Q: The target is chicken Cadherin-13, cadherin domain: KEGPYVGHVMEGSPTGTTVMRMTAFDADDPSTDNALLRYNILKQTPTKPSPNMFYIDPEKGDIVTVVSPVLLDRETMETPKYELVIEAKDMGGHDVGLTGTATATILIDDKNDHPPEF
The starting nanobody, numbered sequentially along its chain, is: QVQLVESGGGLVQAGDSLTLSCAASGRGVSRYNFGWFRQHPGKEREFVASISWNGRRTYYADSVKGRFTISRDDVKNMVYLQMNSLKPEDTAVYYCAAGSRLFRLTSPDAANYWGQGTQVTVSS

The two are predicted to dock like this:
């Protein structure tokens, strides 16, 4: 059900909270050197409350939150989900300049996703 | 742009074998990972099998491992799914998909191009 490109972050999380790591690669392919790949976010959907809710570490592929915790609020979202089009670029493999994309899906978890009686 | 056209679907009996084919065309098709996904009625597409752009790595969903085999022919630009020992639970629309070689194609999120699908029905 949940694929390798799905991440979770609790609503209200502190700025800089790591959501997931994009693991671009065919790490078992000798023609691909993961350390030579660079990552970028090409598109975020939706763009509210901010078009830049997340940042991706260009070397490691870690996706982190960059907005204040107040903006990570499920009650103000139509769907508690962001889709990020992630670009990976091969900076030094056999095909320097090769690029590719995949979608990272980030689910914003409700603090009350468990039974409401605690 | 990559275009994908599946064929080979149909109605078979449990225990039968069936081969699905996917014709890939367009610019640079040899640089793509290819895979097969399937969609049961009312459910999201799920991963079945994929093969890397250079053919060296294959991946299979646990439910089909040992029964299904993916292969590719880069001269003909064809991708095949050999399905053996078919079960009624394999009934689904099967989709061919292509994705960038830079992302492992084991999730719909890594697919950049899709075919229109071919129905496989396995009756008991």
């Amino acid at each position: 059900k949940e694929g390798p490109y799905v991440g979770h972050v609790m609503e209200g999380s502190p700025t800089g909270t790591t959501v997931m790591r994009m693991t671009a690669f065919d790490a078992d392919d000798p023609s691909t050197d993961n350390a030579l790949l660079r990552y970028n976010i090409l598109k975020q959907t939706p763009t509210k409350p901010s078009p830049n809710m997340f940042y991706i570490d260009p070397e490691k592929g870690d996706i982190v939150t960059v907005v204040s915790p107040v903006l990570l609020d499920r009650e103000t979202m139509e769907t508690p989900k962001y889709e990020l089009v992630i670009e990976a670029k091969d900076m030094g493999g056999h095909d320097v300049g090769l690029t590719g994309t995949a979608t990272a899906t980030i689910l914003i978890d409700d603090k009350n996703d468990h039974p409401p009686e605690f | 742009q990559v275009q994908l056209v599946e064929s080979g679907g149909g109605l078979v009996q449990a225990g039968d074998s069936l081969t699905l084919s996917c014709a890939a065309s367009g610019r640079g098709v040899s640089r793509y990972n290819f895979g097969w996904f399937r969609q049961h009625p009312g459910k999201e597409r799920e991963f079945v099998a994929s093969i890397s752009w250079n053919g060296r790595r294959t991946y299979y969903a646990d439910s089909v491992k040992g029964r299904f085999t993916i292969s590719r022919d880069d001269v003909k630009n064809m991708v095949y799914l050999q399905m053996n020992s078919l079960k009624p639970e394999d009934t689904a629309v099967y989709y061919c998909a292509a994705g960038s070689r830079l992302f492992r194609l084991t999730s719909p999120d890594a697919a950049n191009y899709w075919g229109q699908g071919t129905q496989v029905t396995v009756s008991s």

A: All structures and binding effects here are computed estimates that only experiments could confirm.

Q: Predicted gain, loss or no change from S100T+N112R in the binder?

A: A large loss. In the starting CDR3, S100 rests against target G100, and N112 hydrogen-bonds to the backbone and side chain of target T101. The variant cannot be placed reliably on the target. Larger side chains may crowd this strand, though neither substitution can be blamed alone.

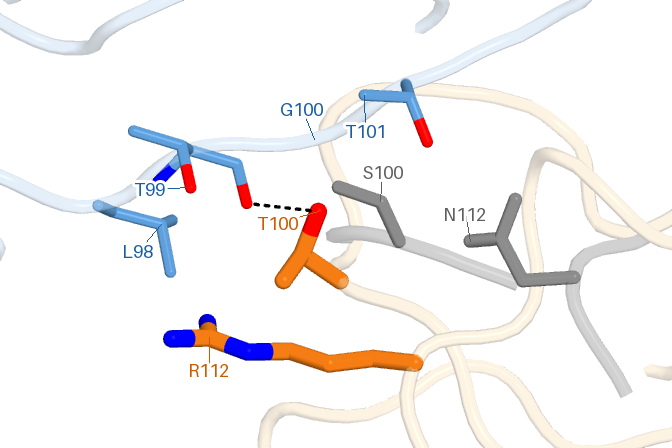
S100T+N112R beside target L98, T99, G100 and T101, with old side chains gray, new ones orange and target residues blue. Here and below, any dashes link polar atoms that lie close in one sampled model; the description keeps to bonds found in a majority of the models.

Q: Does F103H weaken or strengthen the modelled association?

A: It weakens it greatly. Binder F103, in CDR3, nestles among target Y5, M22, A24, A88 and the strand from G100 to A102. With histidine, no dependable pose emerges. A smaller, more polar ring probably suits this largely nonpolar pocket poorly.

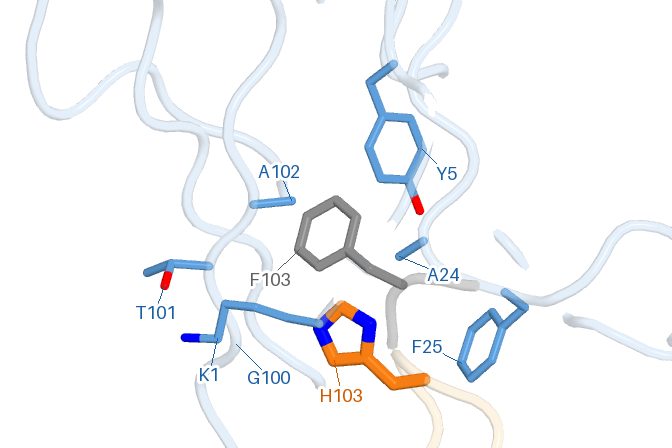
F103H among target Y5, A24, F25 and G100 to A102.

Q: What's R57V+T106I likely to do to binding?

A: It is predicted to enhance it, and both substitutions carry forward. In CDR2, valine gives up the salt bridge from binder R57 to target D28. In CDR3, I106 packs against target P4, which threonine only grazes, and binder R104 gains contact with target D26. Nonpolar packing on the proline may outweigh the lost charge pair, but the two effects are not separated.

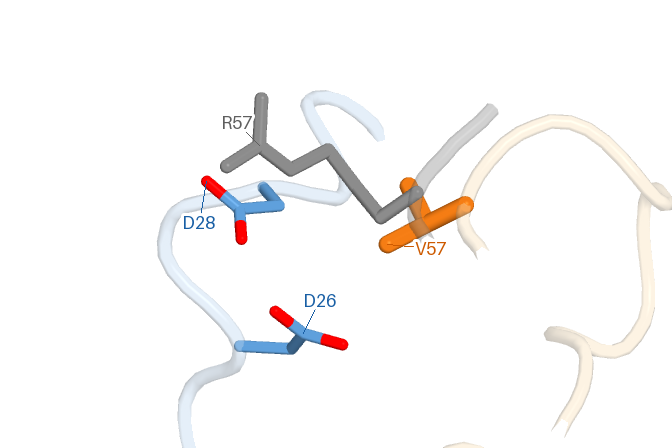
R57V near target D26 and D28.

Q: Does S107E gain or lose affinity compared with the best design so far?

A: It loses a great deal of predicted affinity. Binder S107, in CDR3, lies against target P4, and the glutamate variant has no trustworthy placement. A longer, negatively charged side chain may be hard to accommodate there.

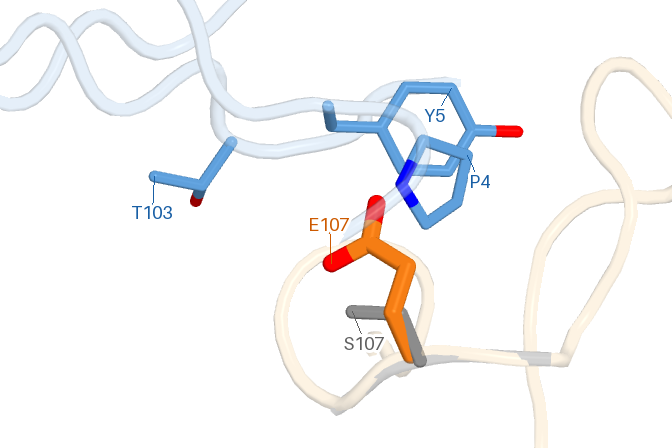
S107E laid onto the earlier design's pose, with target P4, Y5 and T103.

Q: Gain, loss or no change from N112S?

A: A predicted loss. Serine barely reaches target T101, so both of the asparagine's hydrogen bonds disappear. Binder Y59 and R104 also lose their contacts with target D26. Serine is polar but apparently too short to do the same job.

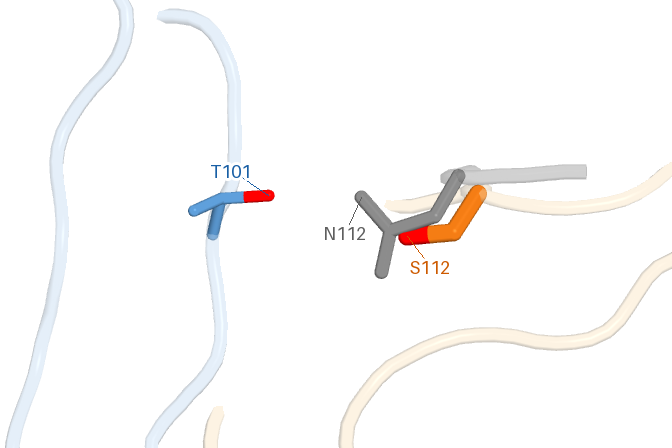
N112S beside target T101.

Q: Does R31G+S107D weaken or strengthen the association?

A: It weakens it sharply in the prediction. Binder position 31, in CDR1, has no steady target contact either way. D107 spreads from target P4 onto G3 and Y5, while binder R104 gains target F25 and binder D109 bonds to target T105. However, binder R101 loses its salt bridge to target D95, and binder Y59 and R104 let go of target D26. Given S107E, an acid at 107 is suspect, but glycine could also loosen CDR1.

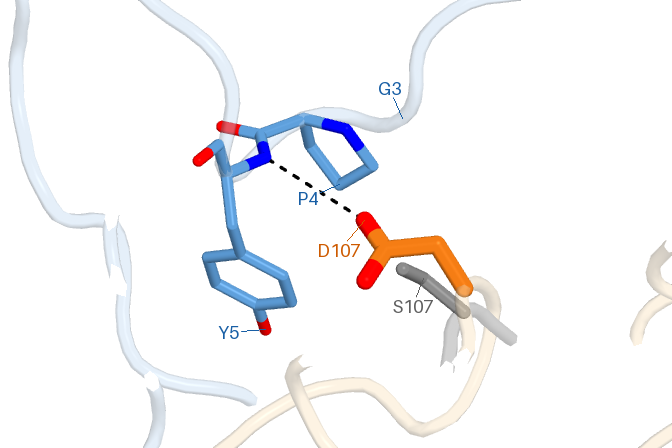
S107D with target G3, P4 and Y5.

Q: What's N112Q likely to do to binding?

A: It is expected to diminish it greatly. Glutamine keeps the amide but only brushes target T99, G100 and T101, without the hydrogen bonds. A salt bridge from binder D109 to target K1 also goes. With serine faring poorly too, this site seems to need asparagine's particular reach.

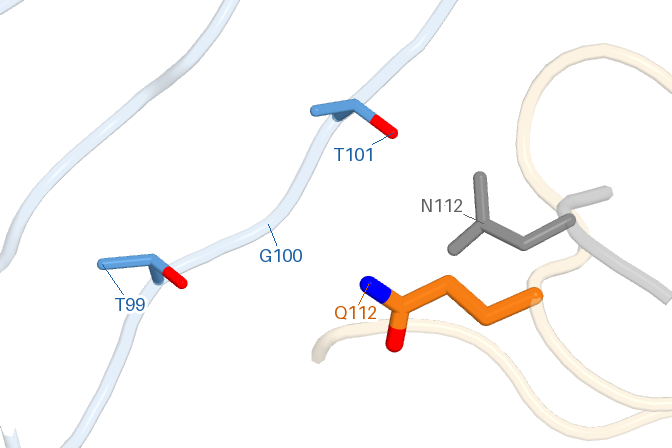
N112Q along target T99, G100 and T101.

Q: Explain whether I106A gains or loses affinity against the best design so far.

A: It loses predicted affinity. Isoleucine packs against target P4, whereas alanine makes no lasting contact. Binder S107 also leaves P4, and binder D109 loses its salt bridge to target K1. This suggests that nonpolar bulk at 106 helps hold the target's N-terminal segment.

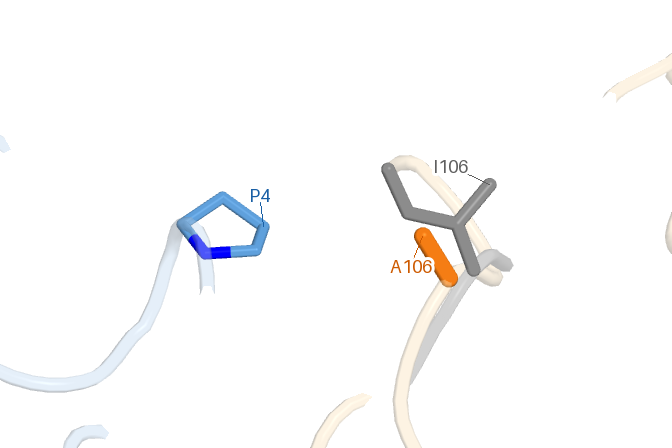
I106A near target P4.

Q: Gain, loss or no change from W53N+R104Y?

A: A large predicted loss. In CDR2, W53 skims target D29 and S31, while asparagine has no stable contact. In CDR3, Y104 keeps the backbone hydrogen bond to target Y5 but lacks arginine's packing on target D26. The pose shifts: binder L102 gains target G100, while binder Y59, S100 and S107 lose target D26, G100 and P4, respectively. Either substitution could drive the movement.

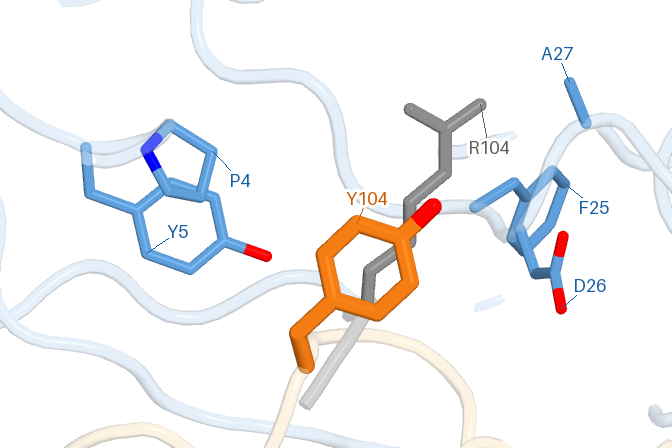
R104Y with target P4, Y5, F25, D26 and A27.

Q: Does R101P weaken or strengthen the association?

A: It greatly weakens the computed association. Binder R101, in CDR3, forms a salt bridge with target D95 and lies against target L98. The proline variant finds no convincing pose. Proline removes the charge and restricts the backbone, and either could unsettle the loop.

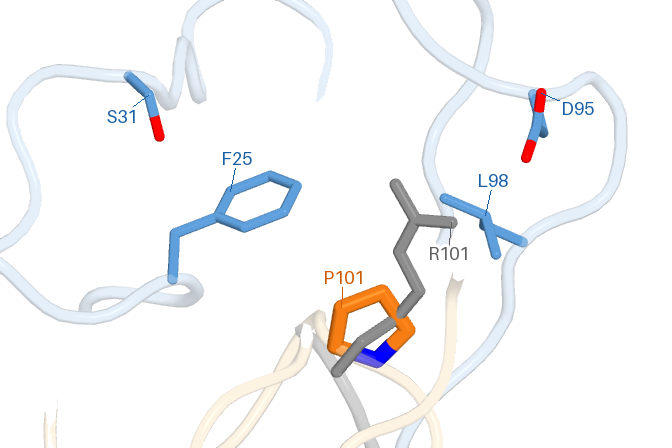
R101P with target F25, S31, D95 and L98.

Q: What's F103W+D109S likely to do to binding?

A: Likely nothing much: the prediction is about level, so neither is kept. Tryptophan occupies the phenylalanine's pocket, adding target T23, Y39 and I86 and a hydrogen bond to the backbone of target G100. Further along CDR3, S109 loses the salt bridge to target K1 but keeps the packing on target Y5 and T103 and the backbone pairing with T103. Binder S107 moves from target P4 to Y5. The substitutions could each be neutral or could offset one another.

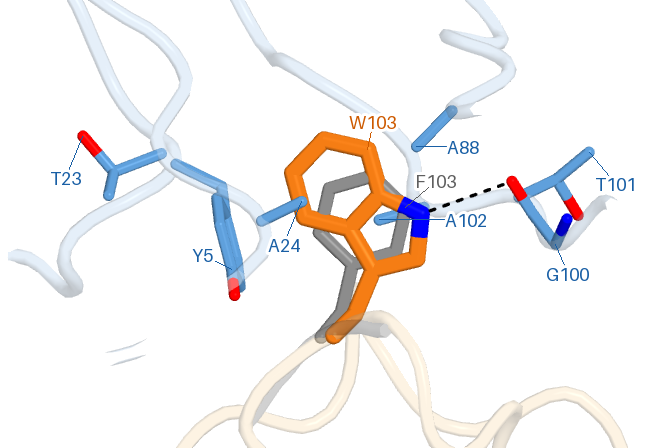
F103W among target Y5, T23, A24, A88 and G100 to A102.

Q: Does I106V gain or lose affinity relative to the best design so far?

A: Neither; predicted affinity is roughly conserved, and isoleucine stays. Valine still packs against target P4, although binder S107 loses its contact there. A branched nonpolar side chain seems sufficient where alanine falls short.

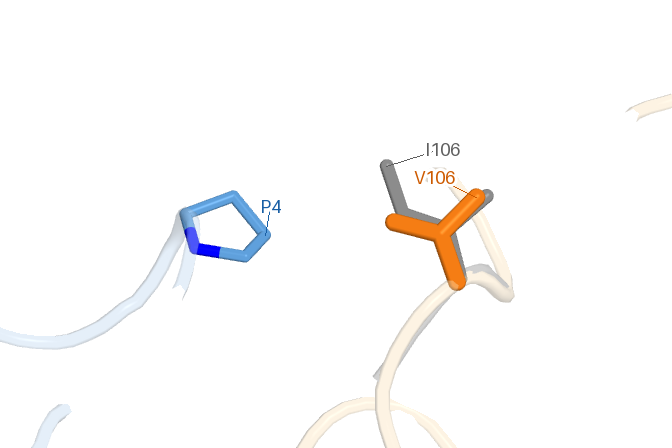
I106V beside target P4.

Q: Gain, loss or no change from D109N?

A: A predicted gain, so D109N joins R57V+T106I in the best design so far. Asparagine gives up the salt bridge to target K1 while keeping the packing on target Y5 and T103 and the backbone pairing. It adds hydrogen bonds to target T105 and the backbone of T103, and binder S107 shifts from target P4 to Y5. Unlike aspartate, the amide can donate hydrogen bonds, which plausibly suits this strand better.

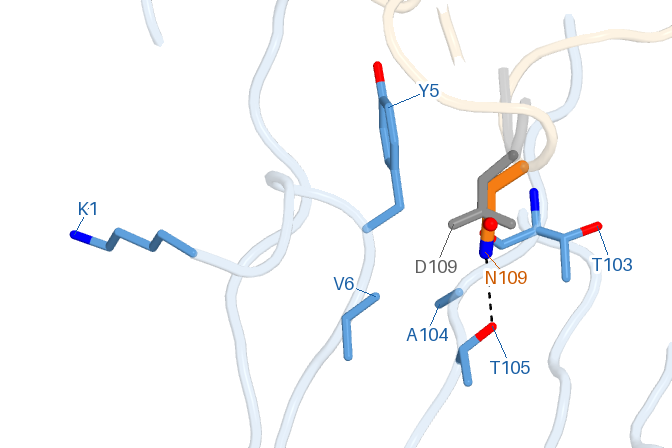
D109N with target K1, Y5, V6 and T103 to T105.

Q: Does N109I weaken or strengthen the association?

A: It weakens the modelled association severely, leaving no reliable pose. Isoleucine's side chain cannot reproduce asparagine's hydrogen bonds to target T103 and T105, and its branching may hinder the backbone pairing that aspartate, serine and asparagine all allow.

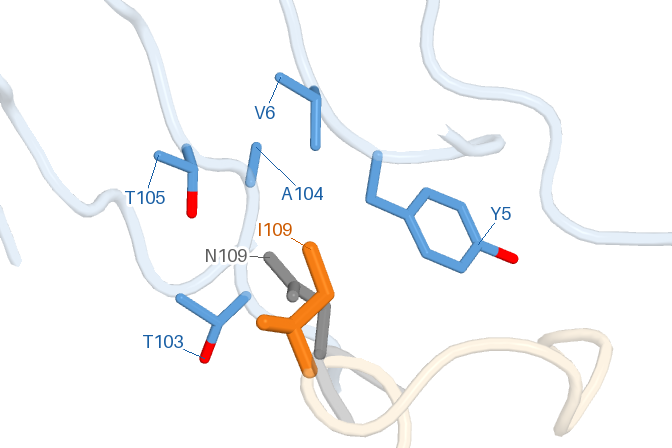
N109I with target Y5, V6 and T103 to T105.

Q: What's S100R likely to do to binding?

A: It is predicted to diminish it greatly. Both serine and arginine lie against target G100, so the contacts don't explain the drop.

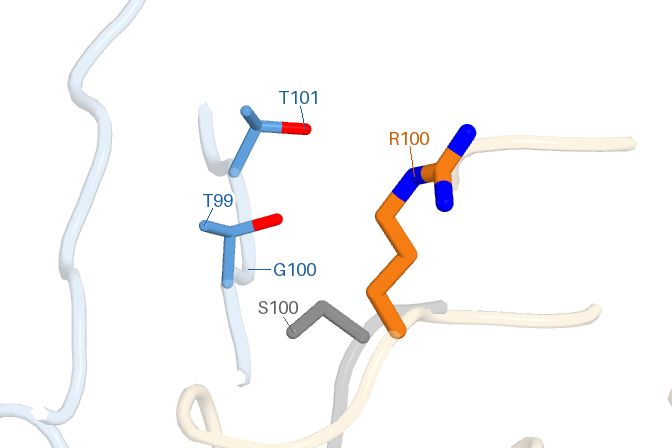
S100R beside target T99, G100 and T101.

Q: Explain whether R56V+I106K gains or loses affinity against the best design so far.

A: It loses predicted affinity. Binder R56, in CDR2, forms a salt bridge with target D28, whereas valine only grazes target P30. K106 gives up isoleucine's packing on target P4 and finds no steady partner. Either loss could contribute.

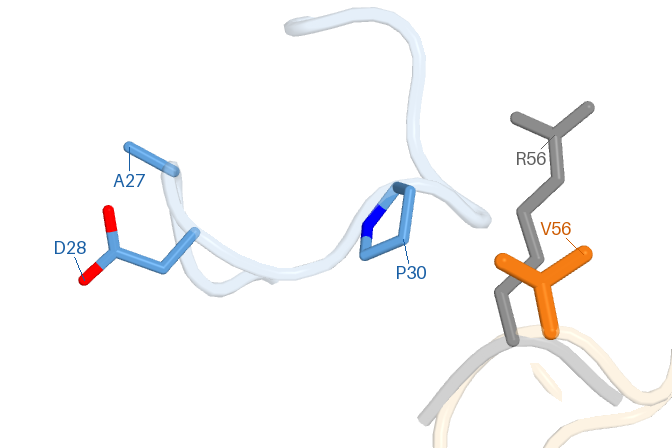
R56V near target A27, D28 and P30.

Q: Which design comes out best overall?

A: The one carrying R57V+T106I+D109N, which is predicted to be far better than the start and has a confidently modelled interface: QVQLVESGGGLVQAGDSLTLSCAASGRGVSRYNFGWFRQHPGKEREFVASISWNGRVTYYADSVKGRFTISRDDVKNMVYLQMNSLKPEDTAVYYCAAGSRLFRLISPNAANYWGQGTQVTVSS

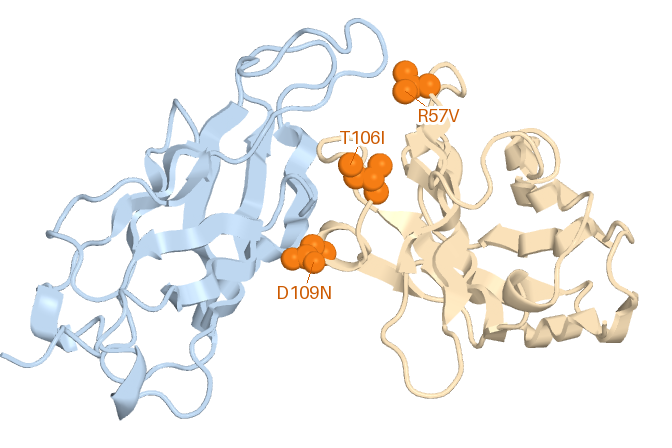
The whole final complex, with the target pale blue, the binder pale orange and the side chains of R57V+T106I+D109N as orange spheres.

Q: What does this target want from a binder?

A: The predictions favor an interface carried by CDR3. At its center is a large hydrophobic aromatic at 103, in the pocket lined by target Y5, M22 and A88. Phenylalanine serves, and tryptophan is tolerated alongside D109S. Around it, binder R101 pairs with target D95, while the backbones of binder L102 and R104 bond to target F25 and Y5.

Along the target strand from T101 to T105, the predictions favor asparagines at binder 109 and 112. They also favor isoleucine or valine at binder 106 against target P4, and keeping the small serines at binder 100 and 107. In CDR2, the best design retains R56 opposite target D28 and does without R57.

In the binder, they argue against histidine at 103, proline at 101, arginine at 100, alanine at 106, acids at 107, isoleucine at 109, and shortening or lengthening the side chain at 112.